# Nanobody design against an RsmD-family RNA methyltransferase from Solidesulfovibrio

Target sequence: MRIIGGRLGGRVIKVIDSPGLRPATGRVREALFSMLAARGALFHGARVLDCYAGAGSVGIEALSRGAGKAVFIERSPAVAKVLKENLRGLGLGPDVAQVVEADVVKALGRLSGGYFDLIAIDPPYGQDLLPPTLAKIAALDLIAPGGIVVAEIEAGLDLPETAVPPVFDCLTDRTYGQTRIILWTPRNPASPSTPEPSIP

Starting nanobody, numbered sequentially along the chain: QVQLQESGGGLVQAGGSLRLSCAASGSISSFAYMDWDRQAPGKQRELVATIYSKGLTFYADSVKGRFTISRDNAKNTVYLQMNSLKPEDTAVYYCNAVEAKSRGSRPSYWGQGTQVTVSS

Modelled complex:
């Protein structure tokens, strides 16, 4: 798999062929990062959380494009080893790329108090992992104001409105072949009330 | 602005232990994470350990199992317990803290560093 853009563009990373995983095409990853760039999500120094990281394609692409730090959550030790090898081969040290070998929901609970500018959720298909992951991100307030949460899911998946926390506004929901990409942002709190005029 | 002050460095024989402290002039509970970094002579600065606000820790491979990062919010202090020290651990150790609530800008604060020297 090739990194598409940024300072590592053209570099190759290893992948693991696993049951239930469907590698995003270069076209799908290019579309995702084009949408993120258009919305300013990949500013220099952005903090990135890659849930269900796999071989690291999303978090690594974000780092290549100027993100300042990425945290990768990967439950499988074998997959995490490949991810760490990819990061080392690219010269991405622990100062910018940290791998957490843990269940996603448990790891998110230990990250509360940190704020991310981009959170990517690319769960394995068929396990209904998106709703509990979204719920945890919302409950722990992990996304920074103006940040973006991205889901990459099966095109045919029915995602009821009740599965999306009310704090998240949908920015884009598009299908690219067999892949559906949804972007959300946290709702701004109500603007402070204009002060009433003082009585002289 | 938060100020960070490291202490606890010194000279120690290989196999020994030291505990570094990073005292903050303000609350550390508002930071997304705090790091210990080190820089040996002629080498690039490298991350040693990270602690996130809810206790997730991360360690560089070179120190795993020997170093422990911890925090005490009541004292606004982060610690690095360094055990089984090796001459390769000789470096200036820096504390760093990064704020959580900023889009675009991520204010960070660095201490002045404390020297750790491990003799054979």
């Amino acid at each position: 798999m090739r990194i598409i853009g940024g300072r590592l563009g053209g570099r190759v990373i290893k992948v693991i062929d696993s049951p239930g995983l469907r590698p995003a095409t270069g076209r799908v990853r290019e579309a995702l990062f084009s949408m993120l760039a258009a919305r300013g999500a990949l500013f220099h120094g952005a903090r990135v959380l890659d849930c269900y990281a796999g071989a690291g394609s999303v978090g690594i692409e974000a780092l290549s494009r100027g993100a300042g730090k990425a945290v990768f959550i990967e439950r499988s030790p074998a997959v995490a080893k490949v991810l760490k090898e990819n990061l080392r081969g690219l010269g991405l040290g622990p100062d910018v790329a940290q791998v957490v070998e843990a269940d996603v929901v448990k790891a998110l609970g230990r990250l509360s108090g940190g704020y991310f500018d981009l959170i990517a959720i690319d769960p394995p298909y068929g396990q209904d992992l998106l709703p509990p992951t979204l719920a945890k991100i919302a409950a722990l307030d992990l996304i920074a104001p103006g940040g973006i949460v991205v889901a990459e899911i099966e095109a045919g998946l029915d995602l009821p409105e009740t599965a999306v926390p009310p704090v998240f506004d949908c920015l884009t929901d598009r299908t690219y072949g067999q892949t559906r990409i949804i972007l959300w942002t946290p709702r701004n709190p109500a603007s402070p009330s204009t002060p009433e005029p003082s009585i002289p | 602005q938060v100020q960070l002050q490291e202490s606890g460095g010194g000279l120690v024989q290989a196999g020994g232990s030291l505990r570094l402290s990073c005292a903050a002039s303000g609350s550390i509970s508002s930071f997304a994470y705090m790091d210990w970094d080190r820089q040996a002579p002629g080498k690039q600065r490298e991350l040693v350990a990270t602690i996130y606000s809810k206790g997730l820790t991360f360690y560089a491979d070179s120190v795993k199992g020997r170093f422990t990062i911890s925090r005490d919010n009541a004292k606004n202090t982060v610690y690095l317990q360094m055990n089984s020290l090796k001459p390769e651990d000789t470096a200036v150790y820096y504390c760093n803290a990064v704020e959580a609530k900023s889009r675009g800008s991520r204010p960070s604060y660095w201490g002045q560093g404390t020297q750790v020297t491990v003799s054979s």

All structures and binding effects here were predicted, not measured, and may be mistaken.

## CDR3 and the CDR2 loop

In the first round, the nanobody mutation E99R was computed to be strongly unfavorable. Glu99 had only grazed target Arg47, and the variant had no reliable binding pose. Placing a second positive charge near that arginine may have caused repulsion.

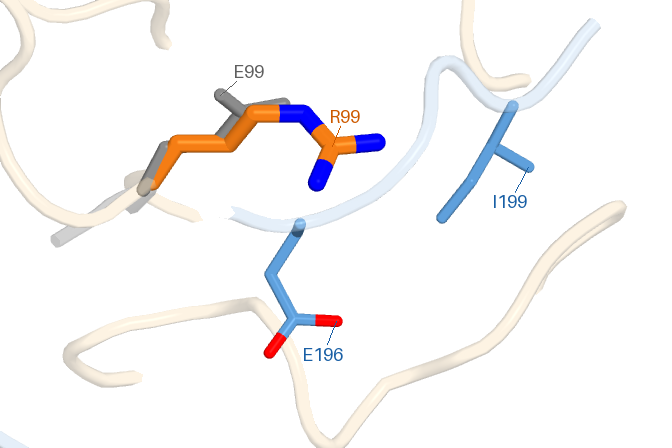
E99R with target Glu196 and Ile199; close-ups show the old side chain in gray, the new one in orange and target residues in blue. In every panel, a dashed line is a polar contact in that particular model; the description keeps to bonds found in a majority of the models.

L56D made a far poorer predicted binder than the starting design. Leu56 in CDR2 had rested against target Val100, Arg110 and Leu111, whereas the aspartate variant could not be placed with confidence. Burying a carboxylate against this largely nonpolar patch was probably costly.

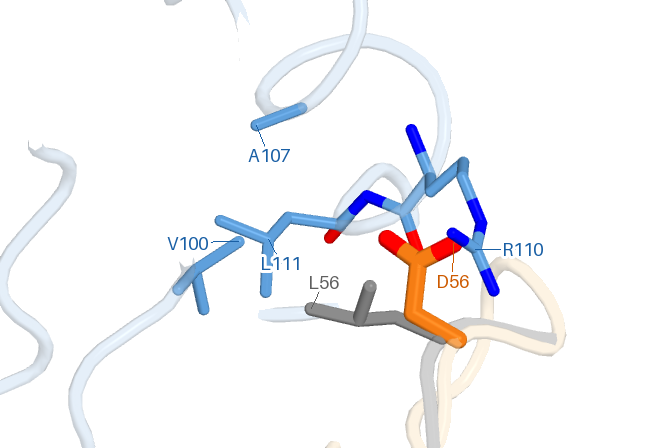
L56D overlaid on the earlier pose, with target Val100, Ala107, Arg110 and Leu111.

R103M underperformed in silico. Arg103 in CDR3 had hydrogen-bonded to the backbone of target Gly40 and Gly146 and leaned on Phe43. Methionine offers a long nonpolar chain but cannot donate those bonds, which may explain why its pose was uncertain.

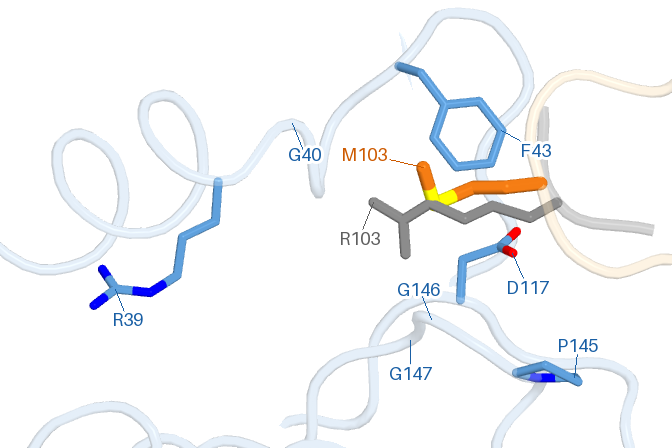
R103M with target Gly40, Phe43, Pro145 and Gly146.

L56E was expected to hurt binding severely. No dependable pose replaced the leucine's fit against target Val100, Arg110 and Leu111. Glutamate reaches farther than aspartate yet fared similarly, suggesting that nonpolar contact mattered more here than an opposite charge for Arg110.

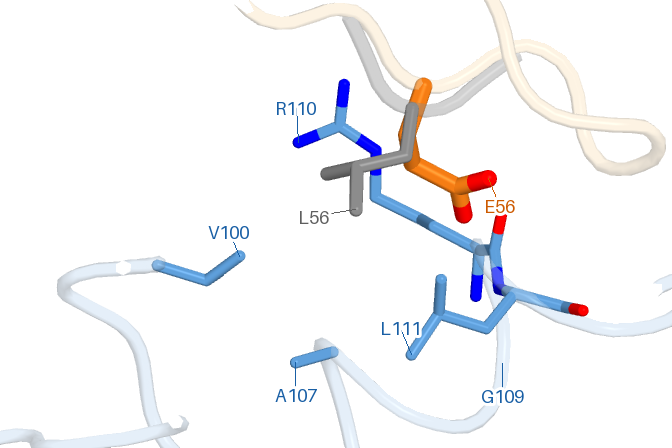
L56E overlaid on the earlier pose, with target Val100, Arg110 and Leu111.

K54G was predicted to stabilize the complex, and the variant became the current lead. Lys54 in CDR2 had lain against target Arg110. Gly54 instead formed a backbone-to-backbone hydrogen bond with target Leu111, and neighboring Gly55 gained one with Arg110. Removing a bulky, positive side chain probably let the two main chains settle together.

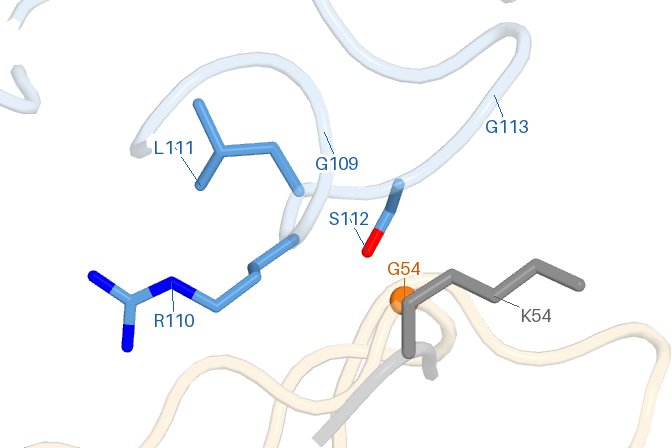
K54G with target Gly109, Arg110, Leu111 and Ser112.

Y52K fell far short of the current lead in silico. Tyr52 in CDR2 had hydrogen-bonded to target Lys69 and Gln98 while touching Val71 and Leu111. Lysine gave no trustworthy pose, plausibly because it removed the ring and brought a like charge toward Lys69.

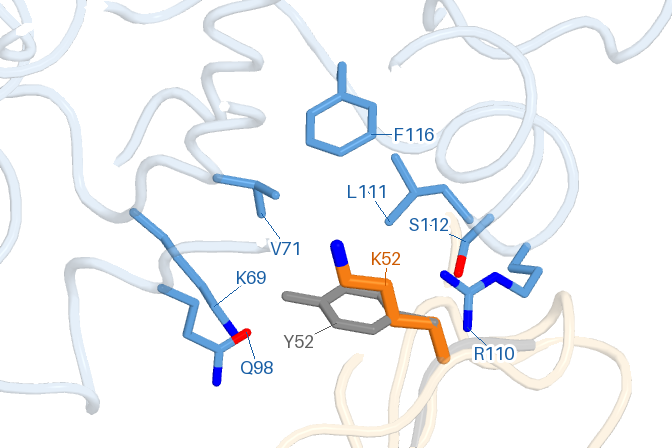
Y52K overlaid on the earlier pose, with target Lys69, Val71, Gln98 and Leu111.

S102G outperformed the current lead in silico and replaced it, with K54G retained. In this comparison, neither serine nor glycine at this CDR3 position held a consistent contact with the target, so the contacts did not explain the gain.

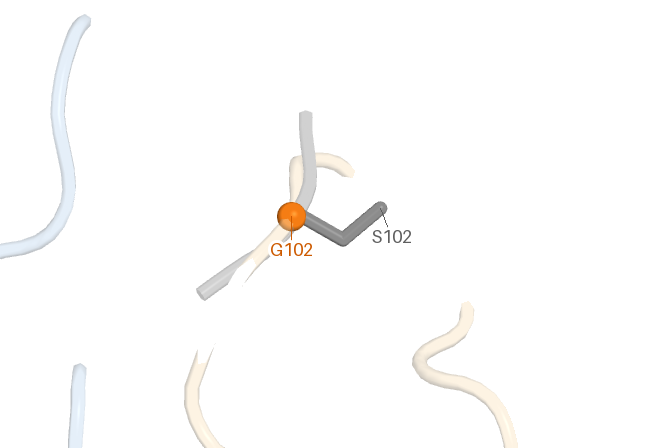
S102G, with no target residue near enough to be drawn.

## CDR2 and CDR3 against the target's strands and loops

F58Q was predicted to destabilize the complex substantially. The ring of Phe58 in CDR2 had covered target Pro94 and Gln98, and the glutamine variant lacked a convincing pose. Aromatic rings stack well on proline, a fit that a flexible polar amide probably could not reproduce.

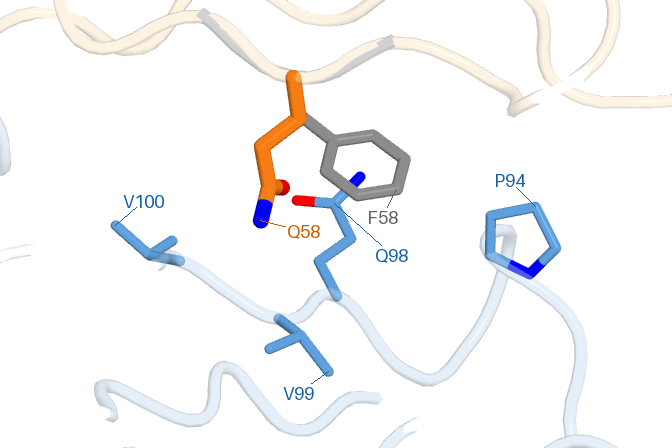
F58Q overlaid on the earlier pose, with target Pro94, Gln98, Val99 and Val100.

G54W was computed to be highly unfavorable. Gly54 had only brushed the target stretch from Gly109 to Ser112, and with tryptophan no pose could be assigned confidently. Together with the earlier gain from removing lysine, this suggested that a large side chain obstructed the backbone's close approach.

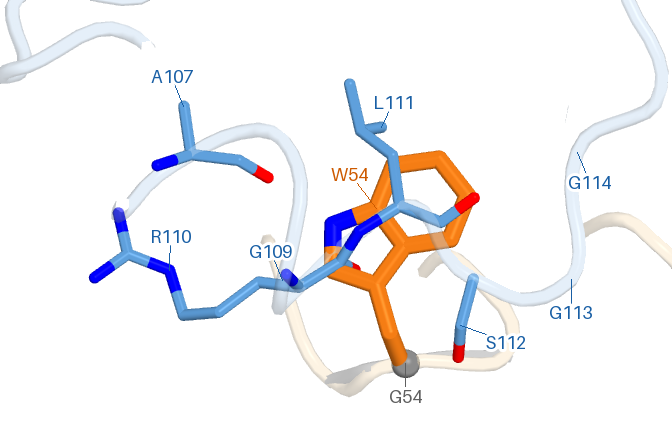
G54W overlaid on the earlier pose, with target Gly109, Arg110, Leu111 and Ser112.

R106Q was expected to help binding, and it joined K54G and S102G in the current lead. Arg106 in CDR3 had made a salt bridge with target Asp117 and a hydrogen bond to the Tyr115 backbone, but it had also pressed against the like-charged Arg47. Gln106 gave up those bonds and made only faint contact with Arg47. Meanwhile, the backbones of nanobody Gly102 and Gly104 gained hydrogen bonds to Arg47, and Gly104 gained another to Asp117. Relief of repulsion and the new bonds apparently outweighed the lost salt bridge.

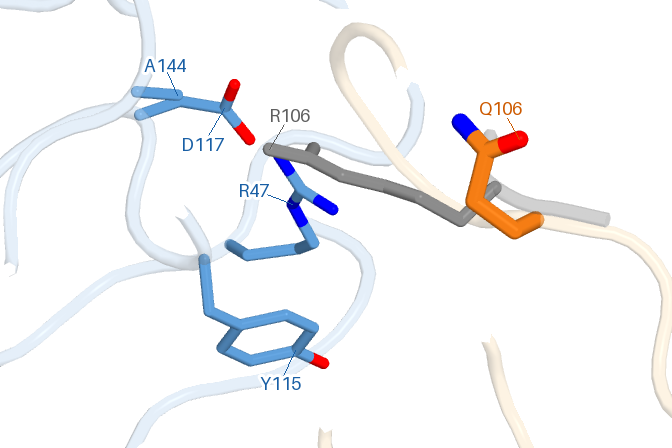
R106Q with target Arg47, Tyr115, Asp117 and Ala144.

## The aromatic residues of CDR2 and CDR1

F58P produced a much poorer predicted binder. The phenylalanine's contacts with target Pro94 and Gln98 gave way to an uncertain pose. Like glutamine, proline lacks a broad aromatic face, and it may also have distorted the nanobody's strand.

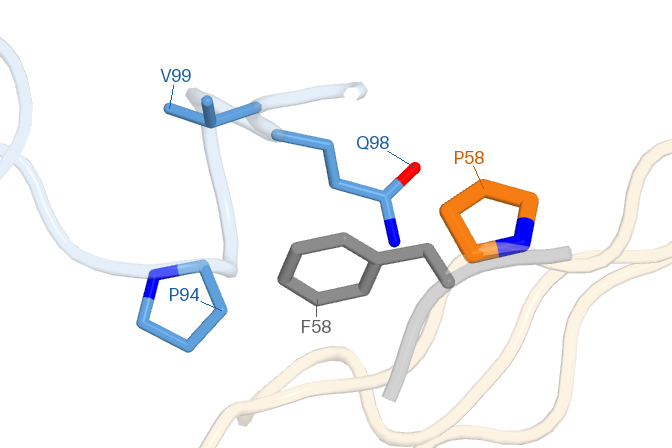
F58P with target Pro94, Gln98 and Val99.

Y52L underperformed by a wide margin in silico. Tyr52 had bonded to target Lys69 and Gln98 and nestled against Leu111, while the leucine variant had no well-defined pose. Nonpolar bulk without the ring and hydroxyl seemed insufficient.

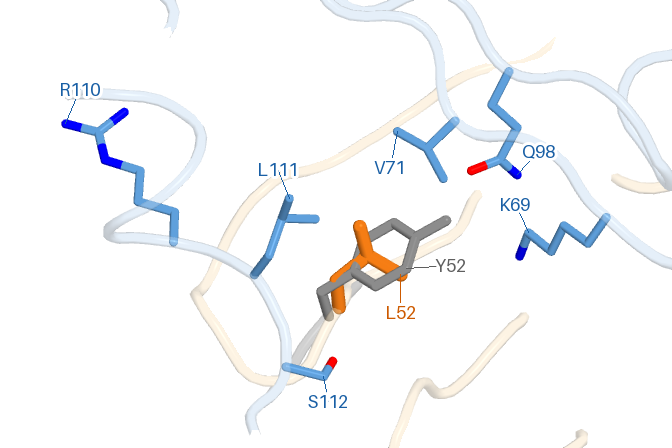
Y52L overlaid on the earlier pose, with target Lys69, Val71, Gln98 and Leu111.

Y52F was predicted to destabilize the complex greatly. Phenylalanine kept the ring that had met target Leu111 and removed only the hydroxyl, yet no reliable pose emerged. This pointed to the hydrogen bonds with Lys69 and Gln98 as a key contribution, one that lysine and leucine had not reproduced either.

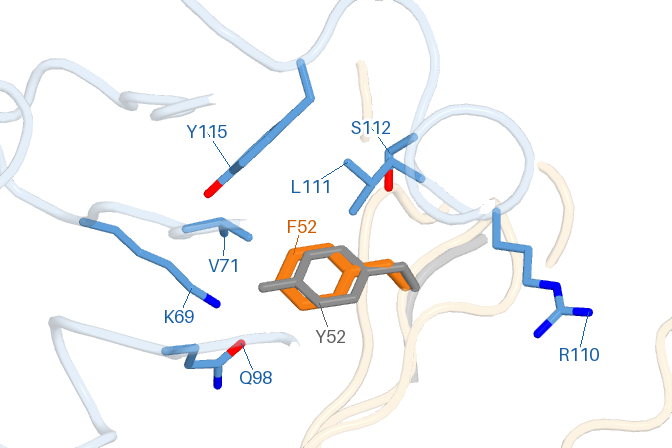
Y52F overlaid on the earlier pose, with target Lys69, Gln98, Leu111 and Tyr115.

Y33I was computed to be unfavorable. Tyr33 in CDR1 had lain against both target Lys69 and Tyr115. Isoleucine kept only the Tyr115 contact, and nanobody Tyr52 lost its hydrogen bond to Lys69. The larger ring may have helped hold that lysine in position.

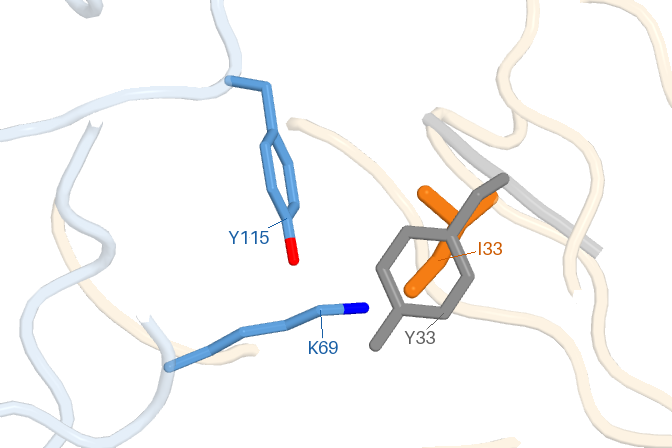
Y33I with target Lys69 and Tyr115.

Y33N also made a poorer predicted binder than the current lead. Asparagine hydrogen-bonded to target Tyr115, and nanobody Tyr52 picked up a contact with the same residue. However, position 33 no longer touched Lys69, and nanobody Gly104 lost its backbone bond to target Arg47. Both replacements thus seemed too short to span Lys69 and Tyr115.

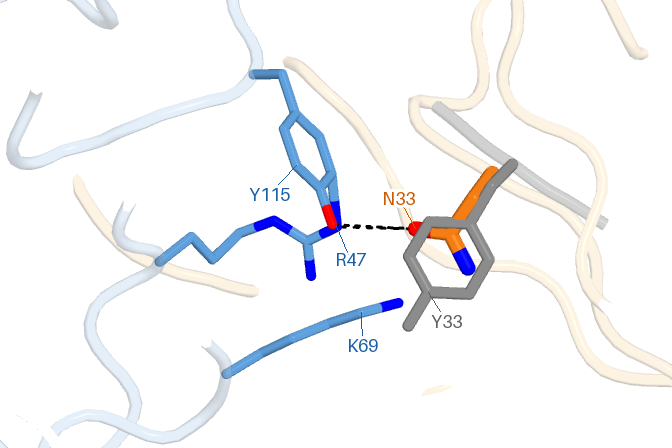
Y33N with target Arg47, Lys69 and Tyr115.

## The assembled interface

The best design carried K54G, S102G and R106Q. It was a far better predicted binder than the starting nanobody, and its interface was modelled with confidence.

Final sequence: QVQLQESGGGLVQAGGSLRLSCAASGSISSFAYMDWDRQAPGKQRELVATIYSGGLTFYADSVKGRFTISRDNAKNTVYLQMNSLKPEDTAVYYCNAVEAKGRGSQPSYWGQGTQVTVSS

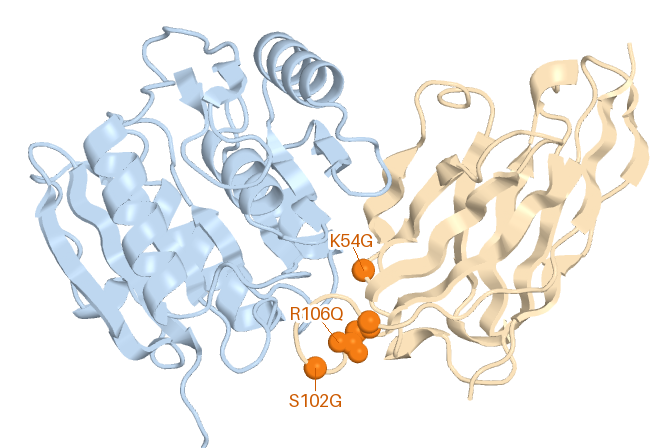
The whole final complex, with the target in pale blue, the nanobody in pale orange and side chains that differ from the start as orange spheres.

## What the target wants from a binder

The predictions favored a CDR2 anchored by three side chains: tyrosine at 52, with its hydroxyl available to target Lys69 and Gln98; nonpolar leucine at 56, against Val100, Arg110 and Leu111; and an aromatic ring at 58, over Pro94. Glycine at 54 suited close backbone pairing with target Arg110 and Leu111. In CDR1, tyrosine at 33 was preferred for reaching both Lys69 and Tyr115.

In CDR3, the models favored arginine at 103, bonding to the target backbone at Gly40 beside Phe43. Glycine at 102 and neutral glutamine at 106 were preferred in a loop whose backbone bonded to target Arg47 and Asp117.

They disfavored arginine at 99 or 106 near target Arg47, acids at 56, bulk at 54, and loss of the rings at 33 and 58 or the hydroxyl at 52.